# Reading a nanobody's grip on a PilZ domain

Our target is a PilZ domain-containing protein from Betaproteobacteria, possibly just one domain of the full protein. PilZ domains are best known as bacterial sensors of the signalling molecule cyclic di-GMP. The binder is a nanobody, a single antibody domain that grips mainly through three loops, CDR1, CDR2 and CDR3. Residues are counted straight along each chain.

Target sequence: MRERRRNHRFNLQGKVLLELGGQRFEFPAADISVSGVGVMLDVAVLGAKPSGAVGICTIESPDLACPVEAYVSVMRIRRVGHQHLVGLRFESISDEQLQVIQAYESLLRARSAKRAAGPVSST

Starting binder sequence: QVQLVESGGGLVQAGGSLRLSCAASGRARRIATVGWFRQAPGKEREIVGAINVYLERTYYADSVRGRVTISRDYAQNTVYLQMNSLKPEDTAVYYCAASLKVTSTVPTRPEDYDYWGQGTQVTVSS

Folding the sequences together gives this model.
């Protein structure tokens, strides 16, 4: 089954605390968008049939104004070397938490535009 | 914005059973927790039971444990409270309530809930 991503993913430094099936995990964050967060992990640690499972994630990053908390489902799993890039889709996220992600995206877009424009004399 | 409507209340003999329904509309897909509360005349609202619908975790107050079950119909955005072995002291107005807050727990206090139904009367006669 192929899943099509609708939103651009931005690289993210930080960690994802995942509670799934009564167990708690911590993984390095890989990327983020308004629709989900990517993590690098050995998928075997999630147990049998992780795809579709629902849990809670907390995203902690120096790049975010505050931690983001959401209900997530385990979606896309792609092998990368000895680990997997696992997509966690936001099943429920507040508008306030979503705005934290959007602010990060805007900051990155502004930094890219500033680098491309260089020093200019304008207002 | 969430709207909640209770139904299924009425008069029932002691030892009988009743099923209450809580139908949700509006932004109902954002509901994380549904709680059932009751209020007898002259008393404060008290928790009967609650469900965290994403984690499928339930809580039941000691006064009703073993006699009630909370269940959900995902297709209809409806949560049910099945009450068995009813006693006269179960007589109260029953309310459903909802919270959209992300939590790993099952909230039990009225102040943890932001949206409330109008209530449905349950009367248990001896």
């Amino acid at each position: 089954m192929r899943e099509r991503r609708r939103n651009h993913r931005f690289n993210l430094q930080g960690k994802v605390l995942l509670e799934l099936g009564g167990q708690r995990f911590e993984f390095p964050a890989a990327d983020i968008s308004v629709s989900g967060v990517g993590v690098m992990l050995d998928v075997a640690v999630l147990g049998a049939k992780p795809s579709g499972a629902v849990g809670i994630c907390t995203i902690e990053s120096p790049d975010l104004a505050c931690p983001v908390e959401a209900y997530v489902s385990v979606m896309r799993i792609r092998r990368v070397g000895h680990q997997h890039l696992v997509g966690l889709r936001f099943e429920s996220i507040s508008d306030e938490q979503l705005q934290v992600i959007q602010a990060y995206e805007s900051l990155l877009r502004a930094r890219s535009a500033k680098r491309a424009a260089g020093p200019v004399s304008s207002t | 914005q969430v709207q909640l409507v209770e139904s299924g209340g009425g008069l029932v003999q002691a030892g009988g059973s009743l099923r209450l329904s809580c139908a949700a509309s509006g932004r109902a897909r954002r509901i994380a927790t549904v709680g059932w509360f009751r209020q007898a005349p002259g008393k404060e609202r008290e928790i009967v039971g609650a469900i965290n619908v994403y984690l499928e975790r339930t809580y039941y107050a000691d006064s009703v444990r073993g006699r009630v079950t909370i269940s959900r119909d995902y297709a209809q955005n409806t949560v049910y409270l099945q009450m068995n072995s009813l006693k006269p002291e179960d007589t109260a107005v029953y309310y459903c309530a909802a919270s959209l807050k992300v939590t790993s727990t099952v909230p039990t206090r009225p102040e943890d809930y932001d949206y409330w139904g109008q209530g449905t009367q349950v009367t248990v006669s001896s």

Every structure and every binding result here is computed, and only experiments could confirm them.

## The site

Picture a patch of target strands with Tyr71 in the middle. In the starting model, CDR1 brings Arg27 and Arg30 to the target's Asp95, pairing positive with negative, while Ala32 rests on Tyr71. From CDR2, Asn52 hydrogen-bonds to Tyr71, Tyr54 covers Tyr71 and Ser92, Leu55 also leans on Tyr71, and Arg57 pairs with Glu19. From CDR3, Val102 sits against Ile56, Glu69, Ala70 and Tyr71, and the backbone of Thr103 hydrogen-bonds to Tyr71.

We change one residue per step, always on the working design, meaning the best binder so far. Try guessing each result before I give it.

## Step 1: V102M

We begin in CDR3. Val102 is a compact greasy residue touching the target's Ile56, Glu69, Ala70 and Tyr71. The mutation swaps in methionine, longer and more flexible.

Introducing V102M into the binder is predicted to leave its affinity for the target about the same, so the starting design remains the working design. Met102 keeps Glu69, Ala70 and Tyr71 but trades Ile56 for Ile93. One greasy contact replaces another, which probably explains the balance.

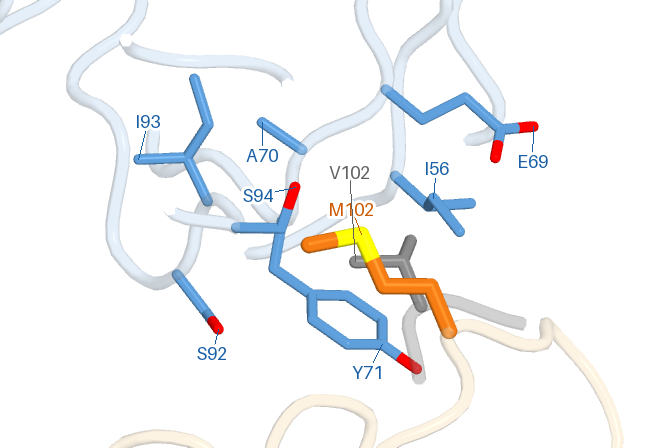
Close-up of V102M, with the old side chain in gray, the new one in orange and the target's residues, including Ile56, Tyr71 and Ile93, in blue. Here and below, any dashes link polar atoms that lie close in one sampled model; the text counts only contacts that most of the models share.

## Step 2: R29K

Now CDR1. Arg29 has no steady contact with the target. Lysine keeps the positive charge on a different side chain.

Binder with R29K: a stronger predicted hit than the working design, and we carry it forward. Lys29 makes only a faint contact with the target's Ser92. That is too little to explain the gain, and since both residues are positive, charge alone doesn't explain it either.

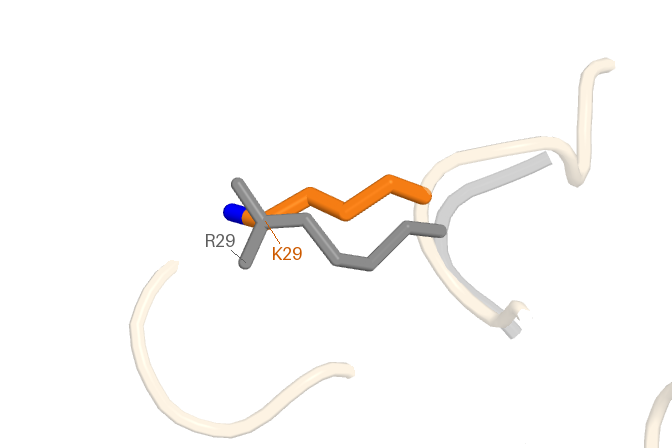
Close-up of R29K, where no target residue is close enough to be drawn.

## Step 3: A32V

Ala32, also in CDR1, lies against the target's Tyr71 with the smallest of greasy side chains. Valine stays greasy but adds bulk.

Quick pass on A32V: it seems to hurt binding badly, by the model's estimate, and we set it aside. The model can no longer settle on a believable placement for the complex, so there are no new contacts to read. My inference is that there's little spare room beside Tyr71.

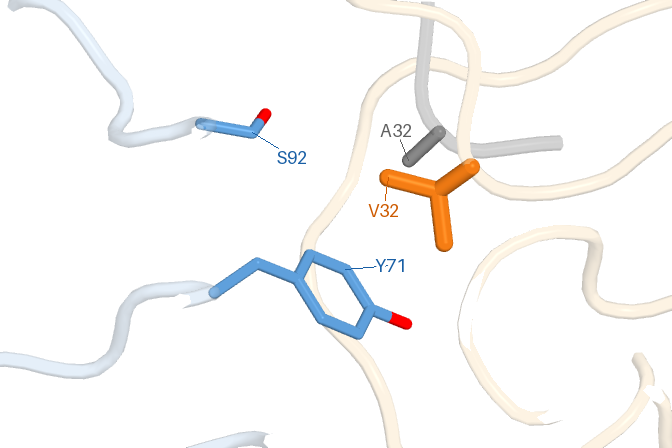
Close-up of A32V, with the target's Tyr71 and Ser92 drawn.

## Step 4: R30Q

In the working design, Arg30 of CDR1 pairs with the target's Asp95 and rests on Ser94. Glutamine is shorter and uncharged, but still polar.

We evaluate R30Q. This binder is predicted to bind about as strongly as the working design, so Arg30 stays. Gln30 hydrogen-bonds to Asp95 and to the backbone of Ile93, and touches Ile93 and Ser94. Nearby, the backbone of Lys29 gains a hydrogen bond to Ser92. These polar contacts plausibly make up for the lost charge pair.

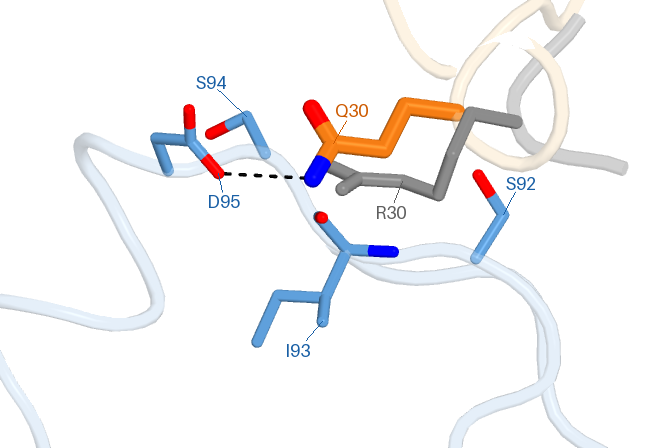
Close-up of R30Q, with the target's Ser92, Ile93, Ser94 and Asp95 drawn.

## Step 5: Y54E

Over to CDR2. Tyr54 spreads its aromatic ring over the target's Tyr71, Glu91 and Ser92. Glutamate replaces that ring with a negative charge.

Honestly, the Y54E mutant looks like a large step backward in the predictions, and the working design stands. The complex loses its well-defined pose. A likely reason is that the aromatic surface is gone and the new negative charge would sit near the target's own negative Glu91.

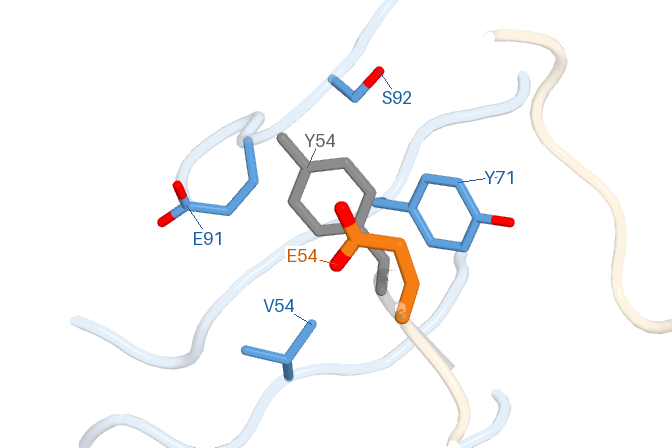
Close-up of Y54E, with the target's Val54, Tyr71, Glu91 and Ser92 drawn.

## Step 6: V102I

Back to position 102, where Val102 still touches Ile56, Glu69, Ala70 and Tyr71 on the target. Isoleucine is valine plus one more carbon.

Now, when it comes to V102I, predicted binding to the target gets better, and Ile102 joins the working design. It touches the same four target residues. The contact list doesn't show where the gain comes from, though a little extra greasy surface is a reasonable guess.

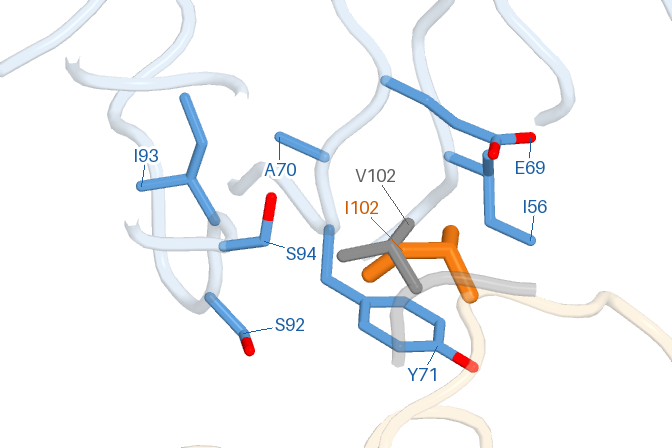
Close-up of V102I, with target residues including Ile56, Glu69, Ala70 and Tyr71 drawn.

## Step 7: S104R

Ser104 in CDR3 only grazes the target's Glu19 and Ile56. Arginine brings length and a positive charge close to two acidic target residues, Glu19 and Glu69.

Introducing S104R into the binder is predicted to keep its affinity for the target about level, so Ser104 stays. The new contacts look rich: Arg104 pairs with both Glu19 and Glu69, hydrogen-bonds to Thr58 and rests on Ile56. Elsewhere, Leu55 reaches Gly55 and Ile56, and Arg57 pairs with Glu19. Perhaps the cost of pinning down a long, flexible side chain cancels the benefit. More contacts needn't mean better predicted binding.

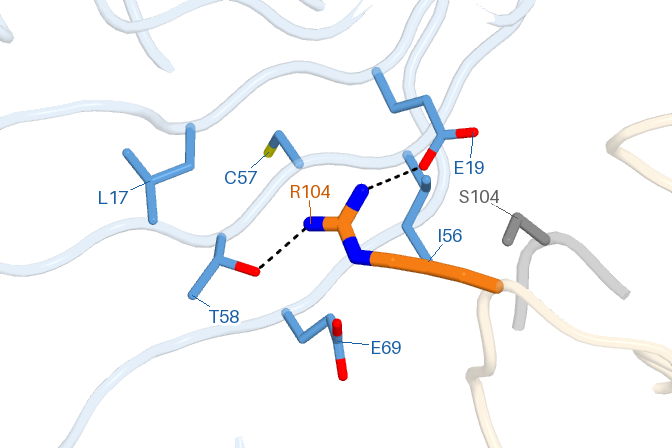
Close-up of S104R, with target residues including Glu19, Ile56, Thr58 and Glu69 drawn.

## Step 8: Y54W

We return to Tyr54, lying over the target's Tyr71, Glu91 and Ser92. This time the replacement is tryptophan, a larger aromatic.

Binder with Y54W: a stronger predicted hit than the working design, so it goes forward. Trp54 covers the same three residues. Around it, Leu55 now reaches the target's Gly55 and Ile56, and Arg57 pairs with Glu19. The broader aromatic surface probably helps, perhaps along with those neighbours.

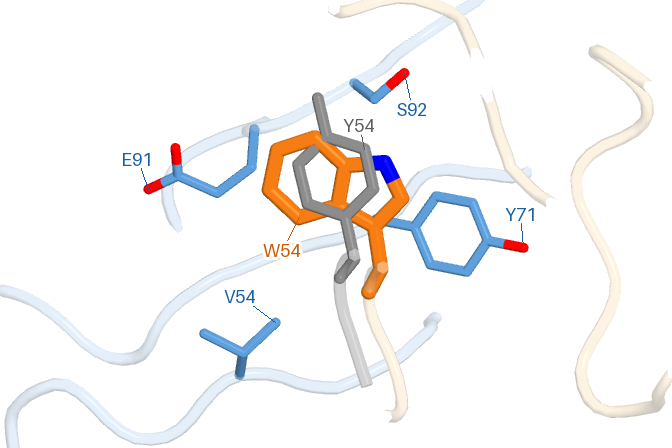
Close-up of Y54W, with the target's Val54, Tyr71, Glu91 and Ser92 drawn.

## Step 9: I102V

With Trp54 in place, Ile102 touches Ile56, Glu69, Ala70, Tyr71 and also Ile93 on the target. This mutation puts the original valine back.

Quick pass on I102V: it seems binding-neutral in the predictions, and we keep isoleucine. Val102 loses Ile93 and holds the other four. So the edge isoleucine showed in step 6 doesn't reappear here. The two residues are close in size and character, and the preference between them may depend on what surrounds them.

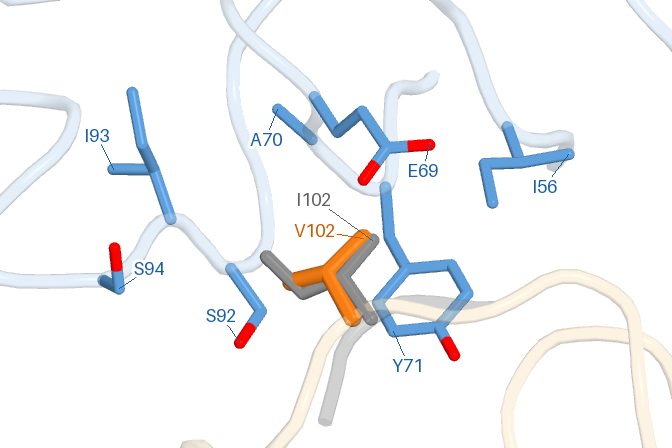
Close-up of I102V, with target residues including Ile56, Tyr71 and Ile93 drawn.

## Step 10: T103Q

Thr103, next door in CDR3, holds the target's Tyr71 through a backbone hydrogen bond. Glutamine changes the side chain to something longer and more polar.

We evaluate T103Q. This binder is predicted to bind more weakly than the working design, and we leave it behind. The backbone bond survives. Around it, Leu55 gains Val54 and Ser104 gains a hydrogen bond to Glu19, but Ile102 loses Ile93 and Ser104 loses its contact with Ile56. The bigger side chain may be disturbing its neighbours' greasy contacts.

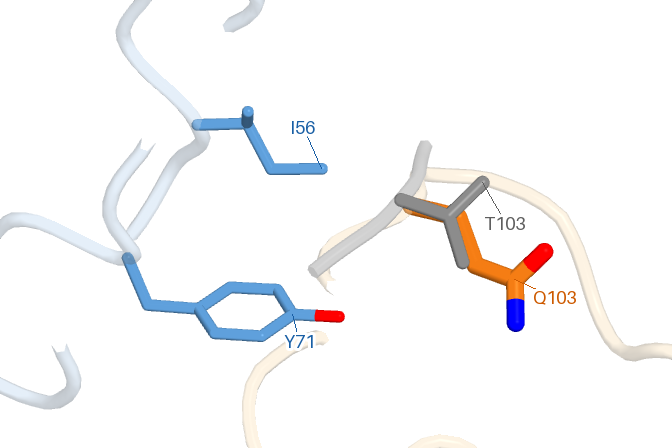
Close-up of T103Q, with the target's Ile56 and Tyr71 drawn.

## Step 11: N52Q

Asn52 in CDR2 hydrogen-bonds to the target's Tyr71. Glutamine carries the same amide group on a side chain one carbon longer.

Honestly, the N52Q mutant looks like a big step backward in the predictions, so Asn52 stays. The model finds no dependable arrangement of the two proteins. Since the chemical group is unchanged, the extra length is the likely culprit.

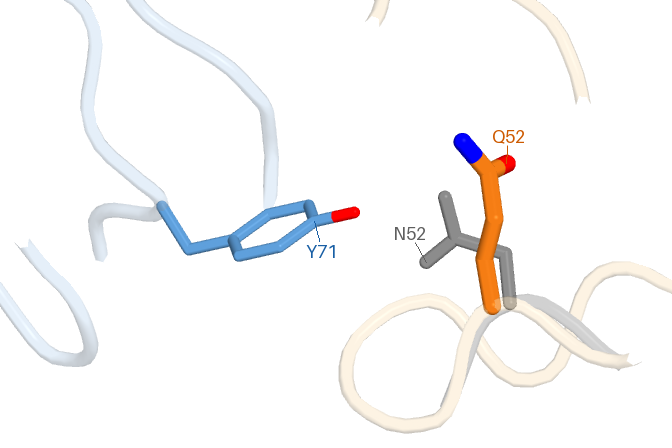
Close-up of N52Q, with the target's Tyr71 drawn.

## Step 12: K101I

Lys101 in CDR3 just brushes the target's Tyr71. Isoleucine removes its positive charge and makes it greasy.

Now, when it comes to K101I, predicted binding to the target gets much worse, and the lysine is kept. Ile101 brushes Tyr71 just as lightly as before. The contacts don't explain so large a drop, and I'd rather leave it open.

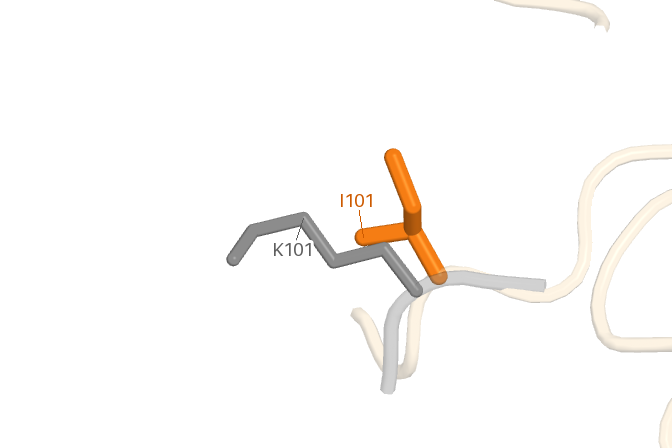
Close-up of K101I, where no target residue is close enough to be drawn.

## Step 13: W54F

Trp54 covers the target's Tyr71, Glu91 and Ser92. Phenylalanine is still aromatic, but smaller.

Introducing W54F into the binder lowers its predicted affinity for the target, and tryptophan remains. Phe54 touches the same three residues, yet Leu55 loses Ile56, Arg57 loses its pairing with Glu19, and Ile102 loses Ile93. A smaller ring probably supports this corner less well.

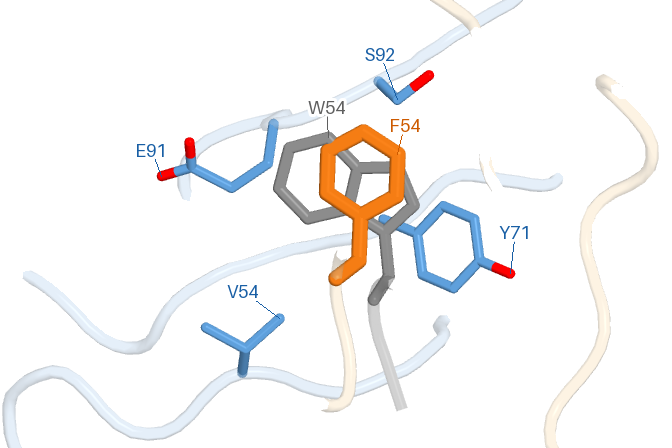
Close-up of W54F, with the target's Val54, Tyr71, Glu91 and Ser92 drawn.

## Step 14: A32V, on the updated design

We've met this mutation before, but the binder around it now carries Ile102 and Trp54. Ala32 still rests on the target's Tyr71.

Binder with A32V: a far weaker predicted hit than the working design, so alanine holds its place. Again the modelled complex has no trustworthy pose. The changed surroundings haven't made valine acceptable, which fits the idea of a tight spot.

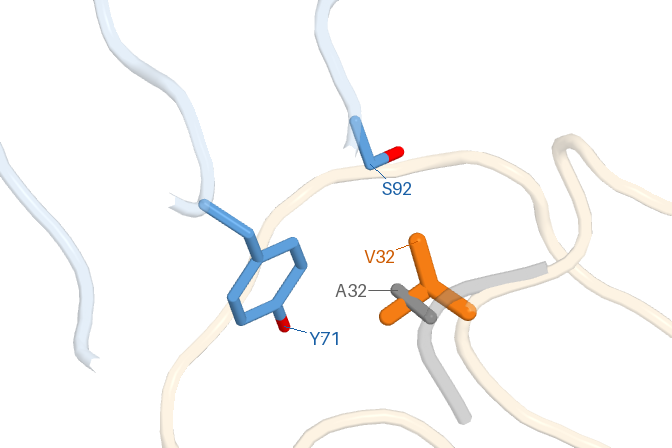
Close-up of A32V on the updated design, with the target's Tyr71 and Ser92 drawn.

## Step 15: I102Y

Ile102 touches the target's Ile56, Glu69, Ala70, Tyr71 and Ile93. Tyrosine brings a large ring with a polar tip.

Quick pass on I102Y: it seems to hurt binding severely, going by the predictions, and isoleucine stays. Tyr102 keeps four contacts but loses Ile93, while Leu55 loses Ile56. The ring is probably too bulky for this greasy spot.

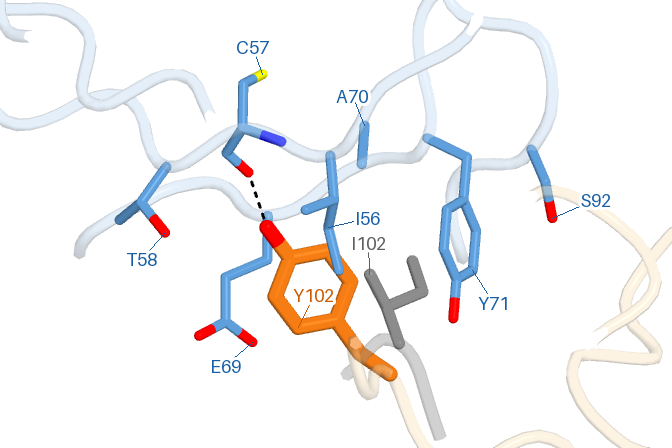
Close-up of I102Y, with target residues including Ile56, Glu69, Ala70 and Tyr71 drawn.

## Step 16: K29E

In the working design, the backbone of Lys29 hydrogen-bonds to the target's Ser92. Glutamate reverses the side chain's charge.

We evaluate K29E. This binder is predicted to bind more weakly than the working design, so Lys29 stays. Glu29 only skims Ser92, Leu55 loses Gly55 and Ile56, and Arg57 loses Glu19. A negative charge is probably unwelcome near a target surface that already carries Glu91 and Asp95.

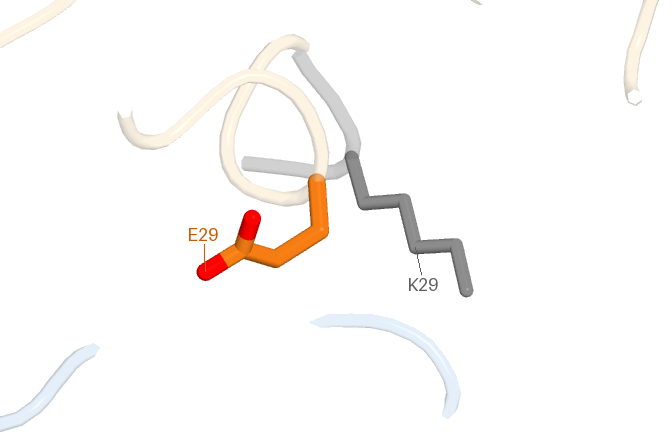
Close-up of K29E, where no target residue is close enough to be drawn.

## Step 17: A32M

Ala32 again, resting on the target's Tyr71. Methionine is greasy too, but long and flexible.

Honestly, the A32M mutant looks like a major step backward in the predictions, and we keep alanine. No reliable pose emerges. Flexibility doesn't rescue the larger side chain, so size still looks like the problem.

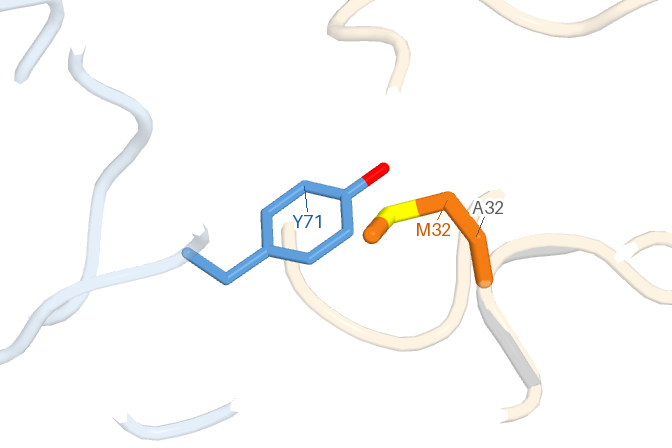
Close-up of A32M, with the variant laid onto the earlier design's pose and the target's Tyr71 drawn.

## Step 18: N52W

Asn52 holds its hydrogen bond to the target's Tyr71. Tryptophan is far larger and lacks the amide.

Now, when it comes to N52W, predicted binding to the target gets much worse, and asparagine stays. The model can't place this complex convincingly either. Both the added bulk and the lost amide could contribute.

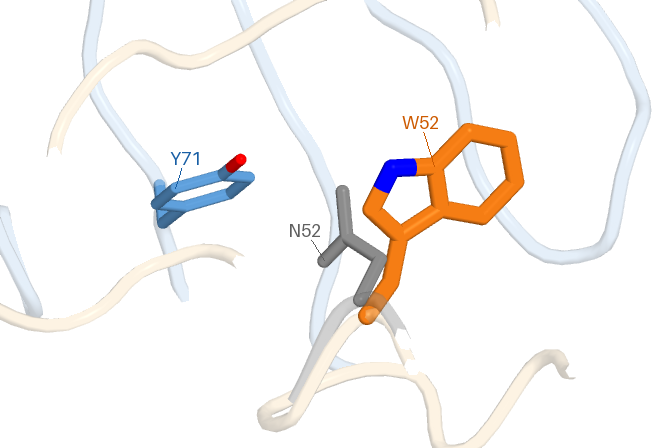
Close-up of N52W, with the variant laid onto the earlier design's pose and the target's Tyr71 drawn.

## Where we end up

The best design carries R29K, V102I and Y54W, and it is predicted to bind far better than the starting binder.

Final binder sequence: QVQLVESGGGLVQAGGSLRLSCAASGRAKRIATVGWFRQAPGKEREIVGAINVWLERTYYADSVRGRVTISRDYAQNTVYLQMNSLKPEDTAVYYCAASLKITSTVPTRPEDYDYWGQGTQVTVSS

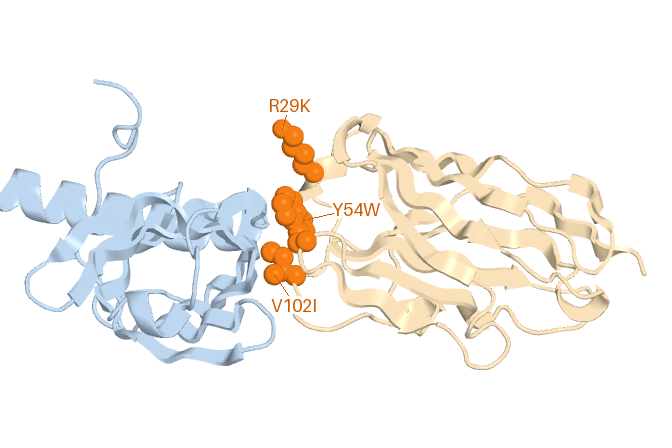
The whole final complex, with the target in pale blue, the binder in pale orange and the side chains that differ from the start as orange spheres.

## What this target wants from a binder

The predictions favor a binder built closely around the target's Tyr71. Position 54 wants a broad aromatic: tryptophan comes out ahead of both tyrosine and phenylalanine, and glutamate does badly. Position 32 wants to stay small, since valine and methionine both fail beside Tyr71. Position 52 wants asparagine itself, as neither a longer amide nor a large ring is tolerated.

Position 102 wants a greasy side chain of moderate size. Isoleucine and valine are close, methionine matches valine in the one comparison made, and tyrosine is too much. At 103, the backbone makes the contact, but the side chain still matters, and threonine is preferred to glutamine.

Around the rim, the target is acidic. Arg27 pairs with Asp95 and Arg57 with Glu19 in the final model, though neither was varied. Position 29 favors lysine over arginine and glutamate. Position 30 accepts arginine or glutamine, and 104 accepts serine or arginine, so extra charge there isn't clearly rewarded. Lys101 is best left alone, even though its contacts don't say why.

What to avoid, then, is bulk next to Tyr71 at positions 32 and 52, and negative charge at 29 and 54. And be wary of judging a mutation by its number of new contacts.